Nanobody Substitutions Against an Antibiotic Biosynthesis Monooxygenase Family Protein

The target, an antibiotic biosynthesis monooxygenase family protein from Hyphomicrobiales: MFSVIFEALLTNESWSDYLDAAEMLRPELEQVEGFVDNIRYKSLIREGWIPSISSWRDEKSLVRWRTRTRHHEMQQKGRDNIFADYRLRVGQITADNQYPSGTP

The starting nanobody binder, numbered sequentially along its chain: QVQLQESGGGLVQAGGSLRLSCAASGSSISNDAVGWYRQAPGKEREFVAAITSLLIIRYADSVKGRFTISRDNAKNTVYLQMNSLKPEDTAVYYCAVYDLITFMPAYWGQGTQVTVSS

The predicted pose of the binder on its target:
């Protein structure tokens, strides 16, 4: 299982647009082959930052999706964008433990 | 490489109608969510309407009941029907494809000017 960690600093004018787009796109994201889940957080320390974690079942689906995203990012570099700052990280999950339901 | 081209803008009197087209080339957008945004001089770009590949539709409050977004995947095109136009609708209109990782519009078109005279 692979996780994508996206951390973004939004402008004040982008907050409502971001939240509305996330709600609108959730059903579409859930139809993507290999998608597992997506959870968004509010940072307690980094004011204005929204971290999100999405999980993917296999590397093939993630690589295909990353390639499409890379094309979008390259086009976006030529324009003012909605994020003041962002970071995107991809990692393989080597252990997955759930609490408190740790019993089989 | 996807390229978006808006068309259908122009000068129209208040109360009139225009139909904008967002035509994609280079790749299919049939599985993409597409949004319309507009920017008036000296103002920030603002959301107008969006349609997903599952036909989930969202409108800005300022255009609800007047604008209708639709898609024709066979023509690789998204449309914005604008009725009952007002002078405050005057702007450059842009379409964009949404990024499902960031949930934000990316890959913007060049824009089409809509001018509504009183």
């Amino acid at each position: 299982m692979f996780s994508v960690i996206f951390e973004a600093l939004l402008t004040n004018e982008s907050w409502s647009d971001y939240l509305d787009a996330a709600e609108m796109l959730r059903p579409e994201l859930e139809q993507v082959e290999g998608f597992v889940d997506n959870i968004r957080y509010k940072s307690l320390i980094r004011e204005g930052w929204i971290p999100s974690i999405s999980s993917w079942r296999d590397e093939k689906s993630l690589v295909r999706w990353r390639t499409r995203t890379r094309h979008h990012e390259m086009q976006q570099k030529g324009r003012d964008n909605i994020f003041a700052d962002y970071r995107l990280r991809v990692g393989q999950i080597t252990a997955d433990n759930q609490y408190p339901s740790g019993t089989p | 490489q996807v390229q978006l081209q808006e068309s259908g803008g122009g000068l129209v009197q208040a109360g009139g109608s225009l139909r904008l087209s967002c035509a994609a080339s280079g790749s299919s957008i049939s599985n993409d969510a597409v949004g319309w945004y507009r920017q008036a001089p000296g103002k920030e770009r603002e959301f107008v309407a969006a349609i997903t590949s599952l036909l989930i539709i969202r409108y800005a409050d300022s255009v609800k009941g007047r604008f209708t977004i639709s898609r024709d995947n066979a023509k690789n095109t998204v449309y914005l029907q604008m009725n009952s136009l007002k002078p405050e609708d005057t702007a450059v209109y842009y379409c964009a494809v949404y990024d499902l990782i960031t949930f934000m519009p990316a890959y913007w078109g060049q824009g089409t000017q809509v001018t509504v005279s009183s």

Binding has not been measured; every structure and outcome here is a computed prediction.

1. Under R58→Y, predicted affinity for the target goes down. In CDR2 of the binder, R58 lies against target D20 and M24 and forms a salt bridge with D20. Tyrosine keeps only the M24 contact. A neutral ring cannot pair with a carboxylate as arginine does, so losing D20 probably accounts for the decline. The starting design is retained.

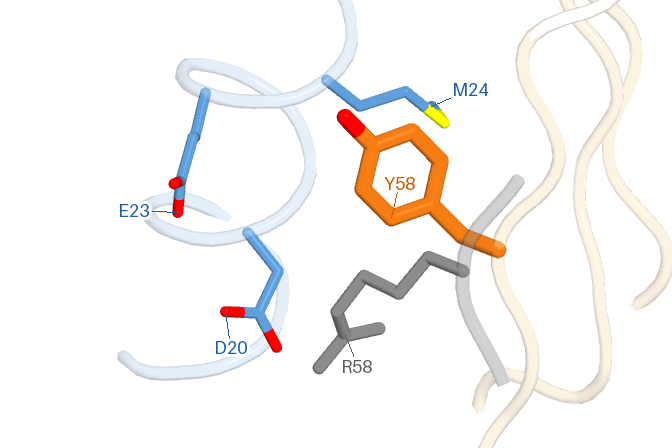
R58→Y beside target D20, E23 and M24, with the old side chain gray, the new one orange and target residues blue. Dashes in these pictures mark polar contacts in a single prediction; some don't hold up in repeat predictions, and the text doesn't count them.

2. For the variant with T52→I and L54→V in CDR2 and F103→L in CDR3, the interface is predicted to bind far worse. Originally, binder T52 rests on target M24, binder L54 on target P27 and Q31, and binder F103 among target Y18, A22, L25, L29, N38 and R40. The variant has no reliable modelled position on the target. Leucine may underfill the broad site of the phenyl ring, but the three effects cannot be separated, and none of the substitutions is kept.

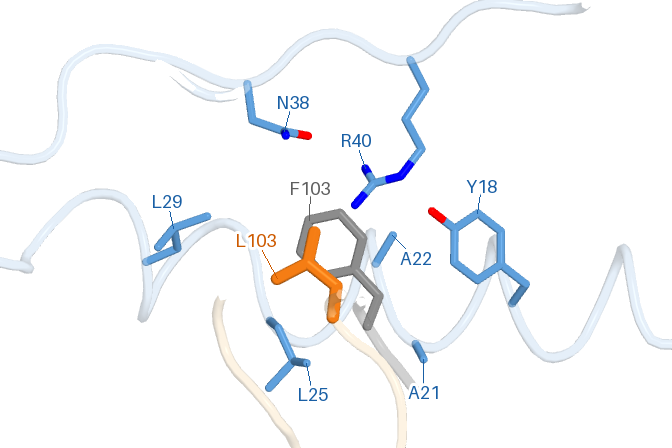
F103→L with target Y18, A22, L25, L29, N38 and R40.

3. What Y98→L produces is weaker predicted binding. Binder Y98, in CDR3, spans A21, M24 and L25 on a target helix, whereas leucine reaches only L25. Its neighbors gain some contacts, but binder L100 leaves target W65 and binder T102 leaves target F83. The aromatic ring seems to cover this nonpolar patch better than a smaller side chain can, and Y98 stays.

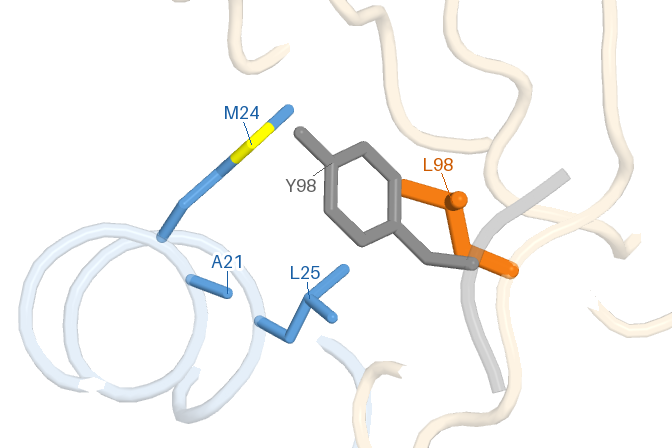
Y98→L against target A21, M24 and L25.

4. With D32→E in CDR1, L54→I in CDR2 and T102→I in CDR3, the binder is expected to bind the target more readily. Binder E32 forms salt bridges with target R64 and R68, where aspartate reached only R68. Binder I54 keeps leucine's contacts with target P27 and Q31. Binder I102 adds target H72 to the F6 and F83 that threonine touched, and replacing a hydroxyl with hydrocarbon plausibly suits these aromatic surroundings. Nearby, binder D99 gains contact with target R68 and a hydrogen bond to the backbone of target T69. No single substitution can be credited, and all three pass into the best design so far.

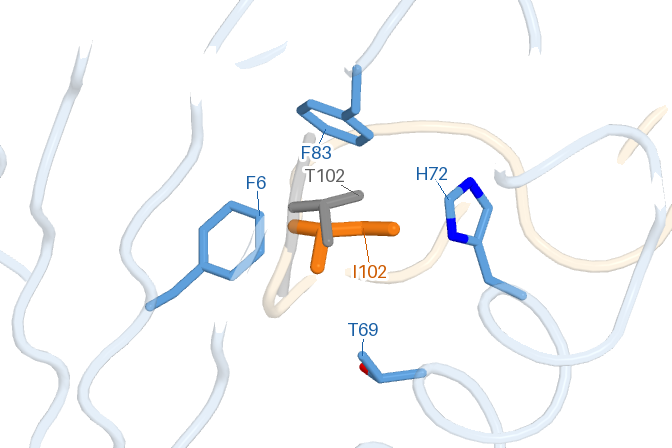
T102→I among target F6, T69, H72 and F83.

5. Under A33→E, Y98→P and I102→V, predicted affinity falls sharply. In the best design so far, binder A33 in CDR1 touches target E28, while binder Y98 covers target M24 and L25 and makes a backbone hydrogen bond to target R68. No dependable complex emerges for the variant. Glutamate could repel target E28, proline removes the aromatic ring and constrains the backbone, and valine shortens the reach of position 102. Any of these might contribute, and all are discarded.

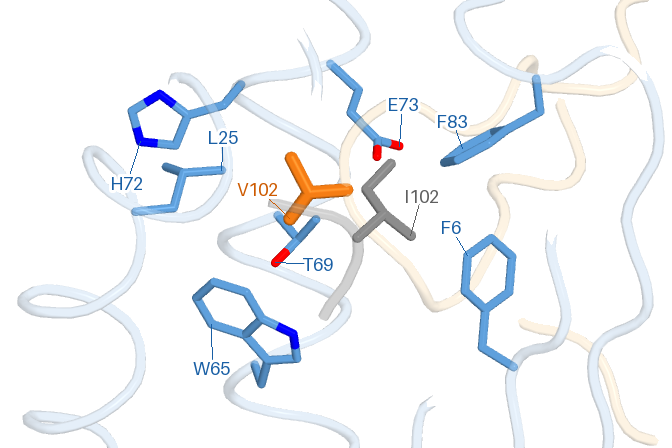
I102→V with target F6, W65, T69, H72 and F83.

6. For the D99→G variant, the modelled interface binds far worse. Binder D99, in CDR3, sits against target R68 and T69 and hydrogen-bonds to both the side chain and backbone of T69. Glycine loses all of this and merely grazes target L25, while the adjacent binder L100 loses target L25 and W65. The aspartate therefore appears to anchor the loop, and glycine's flexibility may loosen it further. D99 is retained.

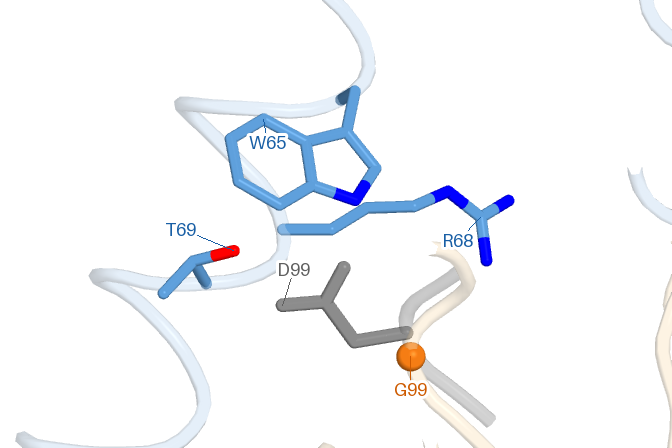
D99→G near target W65, R68 and T69.

7. What I56→N, I101→F and I102→P produce together is much weaker predicted binding. Binder I56 in CDR2 lies on target P27, binder I101 in CDR3 meets target V4 and W65, and binder I102 occupies its aromatic site. The variant cannot be placed with confidence. A polar amide, a bulkier ring and a rigid proline could each disturb these largely nonpolar contacts, though their shares are unknown. The three isoleucines remain.

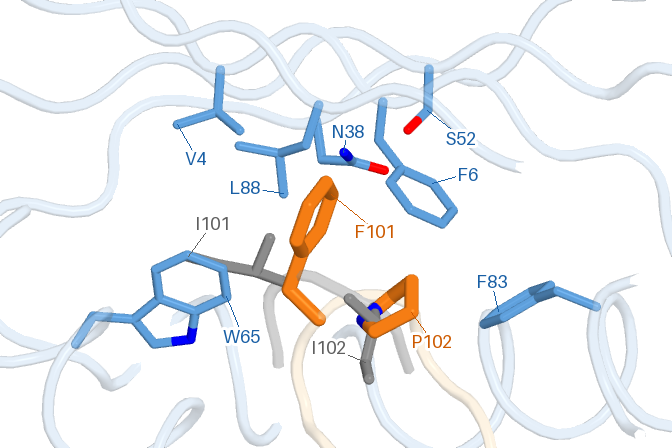
I101→F and I102→P with target V4, F6, W65, F83 and L88.

8. Carrying N31→D, V97→L and I102→L, the binder is predicted to bind less readily. Binder N31 in CDR1 only brushes target E28 and R64, and aspartate brushes E28 alone, bringing like charges near each other. Binder V97 in CDR3 has a faint contact with target R68 that leucine does not sustain. Binder L102 keeps target F6 and H72 but loses F83. Branching may thus matter at position 102, although the other substitutions could equally explain the decline. The variant is dropped.

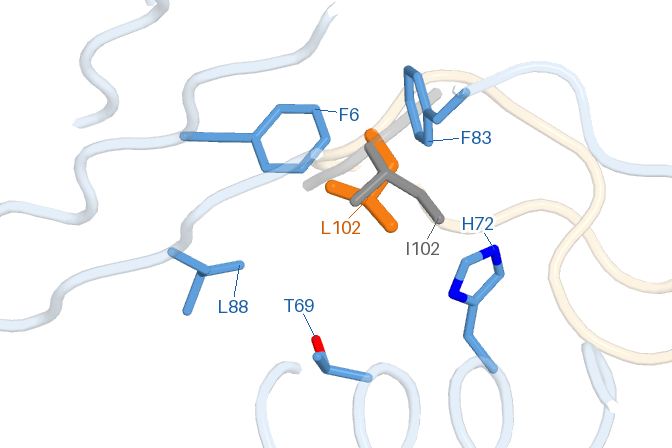
I102→L among target F6, H72, F83 and L88.

9. Under A33→L, predicted affinity drops steeply. The methyl group of binder A33 sits against target E28, and with leucine there the complex has no trustworthy modelled arrangement. There is probably too little room for a larger side chain, which would also fit the earlier variant containing A33→E. Alanine stays.

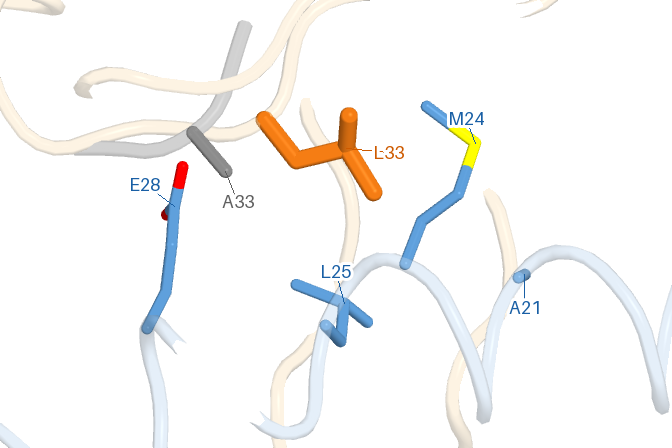
A33→L beside target A21, M24, L25 and E28.

10. For the variant with E32→I, I56→F and I102→V, the interface is expected to bind far worse. Isoleucine cannot reproduce the salt bridges from binder E32 to target R64 and R68. Phenylalanine adds bulk where binder I56 meets target P27, and valine offers less surface to target F6, H72 and F83. Losing the charge is a plausible cause, but the predicted placement is too uncertain to show new contacts and no substitution is isolated. None is carried forward.

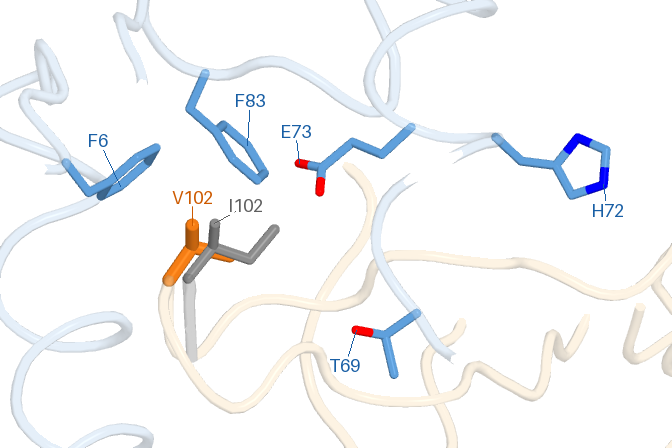
I102→V near target F6, T69, H72 and F83.

11. What E32→D produces is much tighter predicted binding. This restores the binder's original residue while keeping I54 and I102. Aspartate forms salt bridges with target R64 and R68 just as glutamate does, so the contacts do not explain the gain. One possibility is that the shorter side chain holds the same charge in place with less loss of freedom. This variant becomes the best design so far.

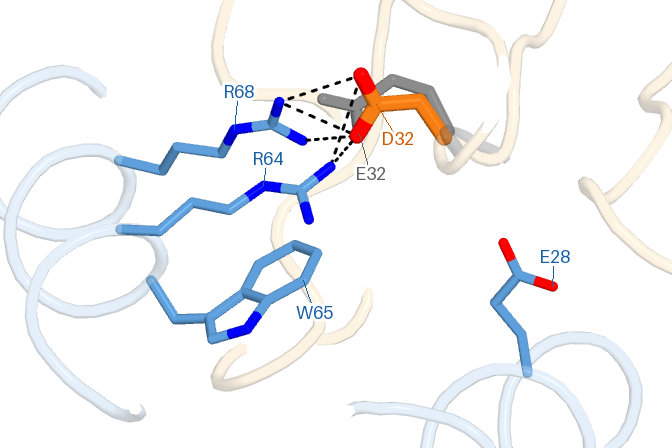
E32→D with target E28, R64, W65 and R68.

12. With I102→P alone, the binder is predicted to bind far less readily. Binder I102 fits against target F6, H72 and F83, whereas the proline variant settles into no convincing position. Proline has a shorter reach and restricts the backbone, so it probably both underfills the site and distorts CDR3. This substitution could by itself account for the result of variant 7. I102 is kept.

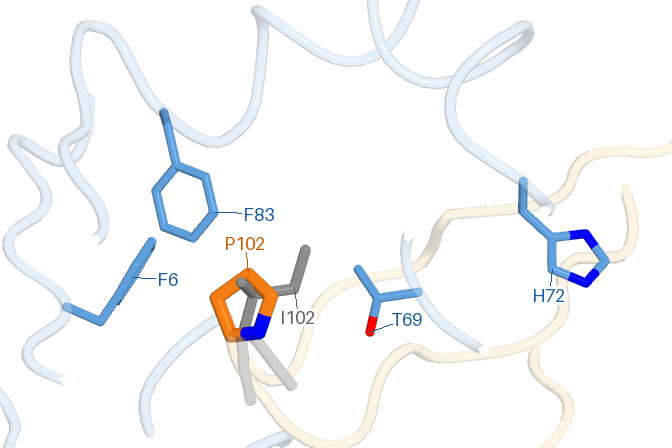
I102→P among target F6, T69, H72 and F83.

13. Under I54→P, computed affinity goes down. Binder I54 now rests on target P27, and proline gives up that contact for target E28 and Q31. Trading a nonpolar partner for polar ones seems a poor exchange, and proline may also strain the CDR2 turn. Isoleucine remains.

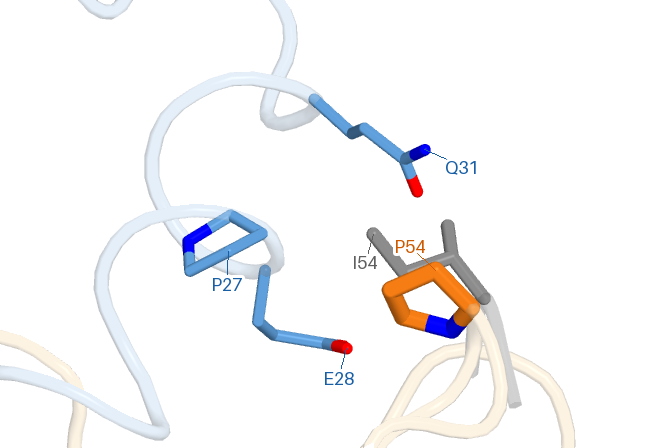
I54→P beside target P27, E28 and Q31.

14. For the variant with N31→G, I101→L and I102→T, the predicted interface binds far worse. Position 31 of the binder remains peripheral. Binder I101 touches target V4, F6 and W65, but leucine shifts to W56 and W65, leaving the two strand residues. Binder T102 holds target F6 and F83 but loses H72, and binder D32 loses its salt bridge to target R64. Poorer CDR3 packing is a reasonable inference, though it cannot be assigned to one substitution. All three are set aside.

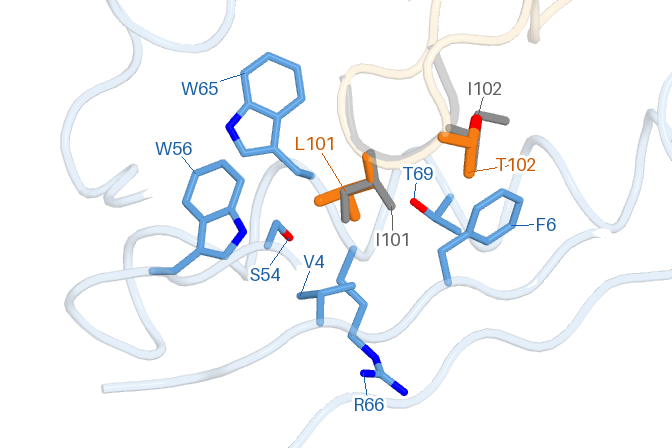
I101→L and I102→T with target V4, F6, W56, W65 and T69.

15. What M104→I produces is much weaker predicted binding. Binder M104, in CDR3, lies on target I82 and F83, and isoleucine keeps both while adding Y18 and H72. Elsewhere, however, the binder loses links from its D32 to target R64, its T52 to target E28 and its framework E44 to target N81. A stiff, branched side chain may shift the binder where flexible methionine adapts, so extra local contacts need not improve the whole interface. M104 stays.

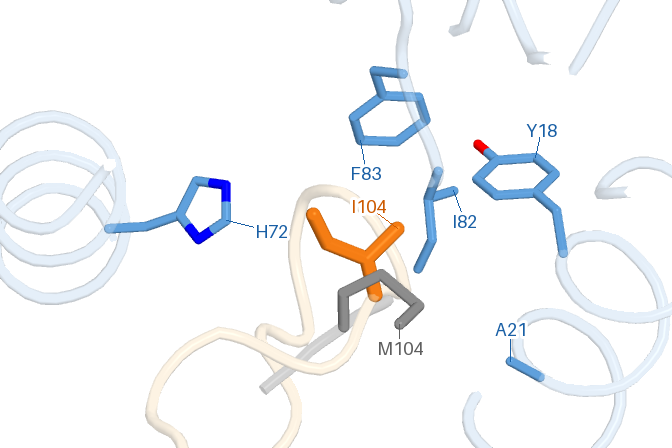
M104→I among target Y18, H72, I82 and F83.

16. Bearing R58→K, D99→Q and I102→V, the binder is expected to bind far less readily. Binder K58 forms a salt bridge with target D20 but loses arginine's contact with target M24. Binder Q99 still touches target T69, without aspartate's hydrogen bonds or its contact with target R68. Binder V102 retains only target F6 from its aromatic site. These losses, with that of the bridge from binder D32 to target R64, probably outweigh the new ion pair, though their separate costs are unknown. The variant is not kept.

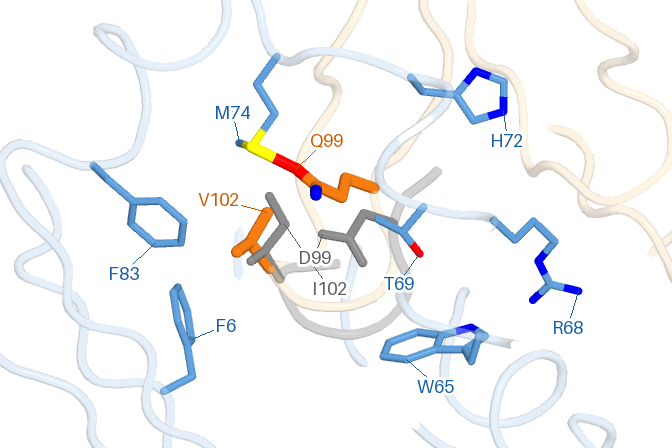
D99→Q and I102→V with target F6, R68, T69, H72 and F83.

The best design overall is variant 11: QVQLQESGGGLVQAGGSLRLSCAASGSSISNDAVGWYRQAPGKEREFVAAITSILIIRYADSVKGRFTISRDNAKNTVYLQMNSLKPEDTAVYYCAVYDLIIFMPAYWGQGTQVTVSS

It differs from the start only by L54→I and T102→I, whose individual contributions are unresolved. Its predicted binding is far better, and its interface is modelled with confidence.

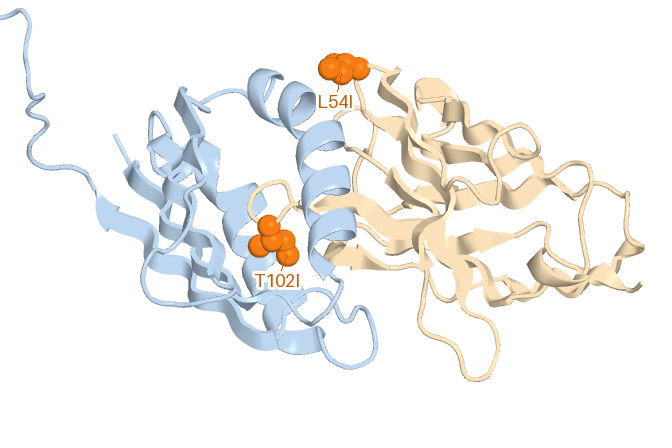
The whole final complex, with the target pale blue, the binder pale orange and the side chains that differ from the start as orange spheres.

For this target, the predictions favor a largely hydrophobic CDR3 closely fitted to the surface. That means aromatic rings at binder positions 98 and 103 against the target helix bearing L25, leucine at 100 against target L25 and W65, isoleucines at 101 and 102 reaching target V4, F6, H72 and F83, and flexible methionine at 104 on target I82 and F83. The case for L100, I101 and F103 rests on contacts or combined substitutions only.

Around this core, the predictions favor short acidic side chains: binder D32 facing target R64 and R68, and binder D99 hydrogen-bonding to target T69. They also favor a small residue at binder position 33, nonpolar side chains at 54 and 56 over target P27, and arginine at 58 spanning target D20 and M24. The changes to avoid are added bulk at 33, a longer acid at 32, leucine at 98, glycine at 99, proline at 54 or 102, and isoleucine at 104.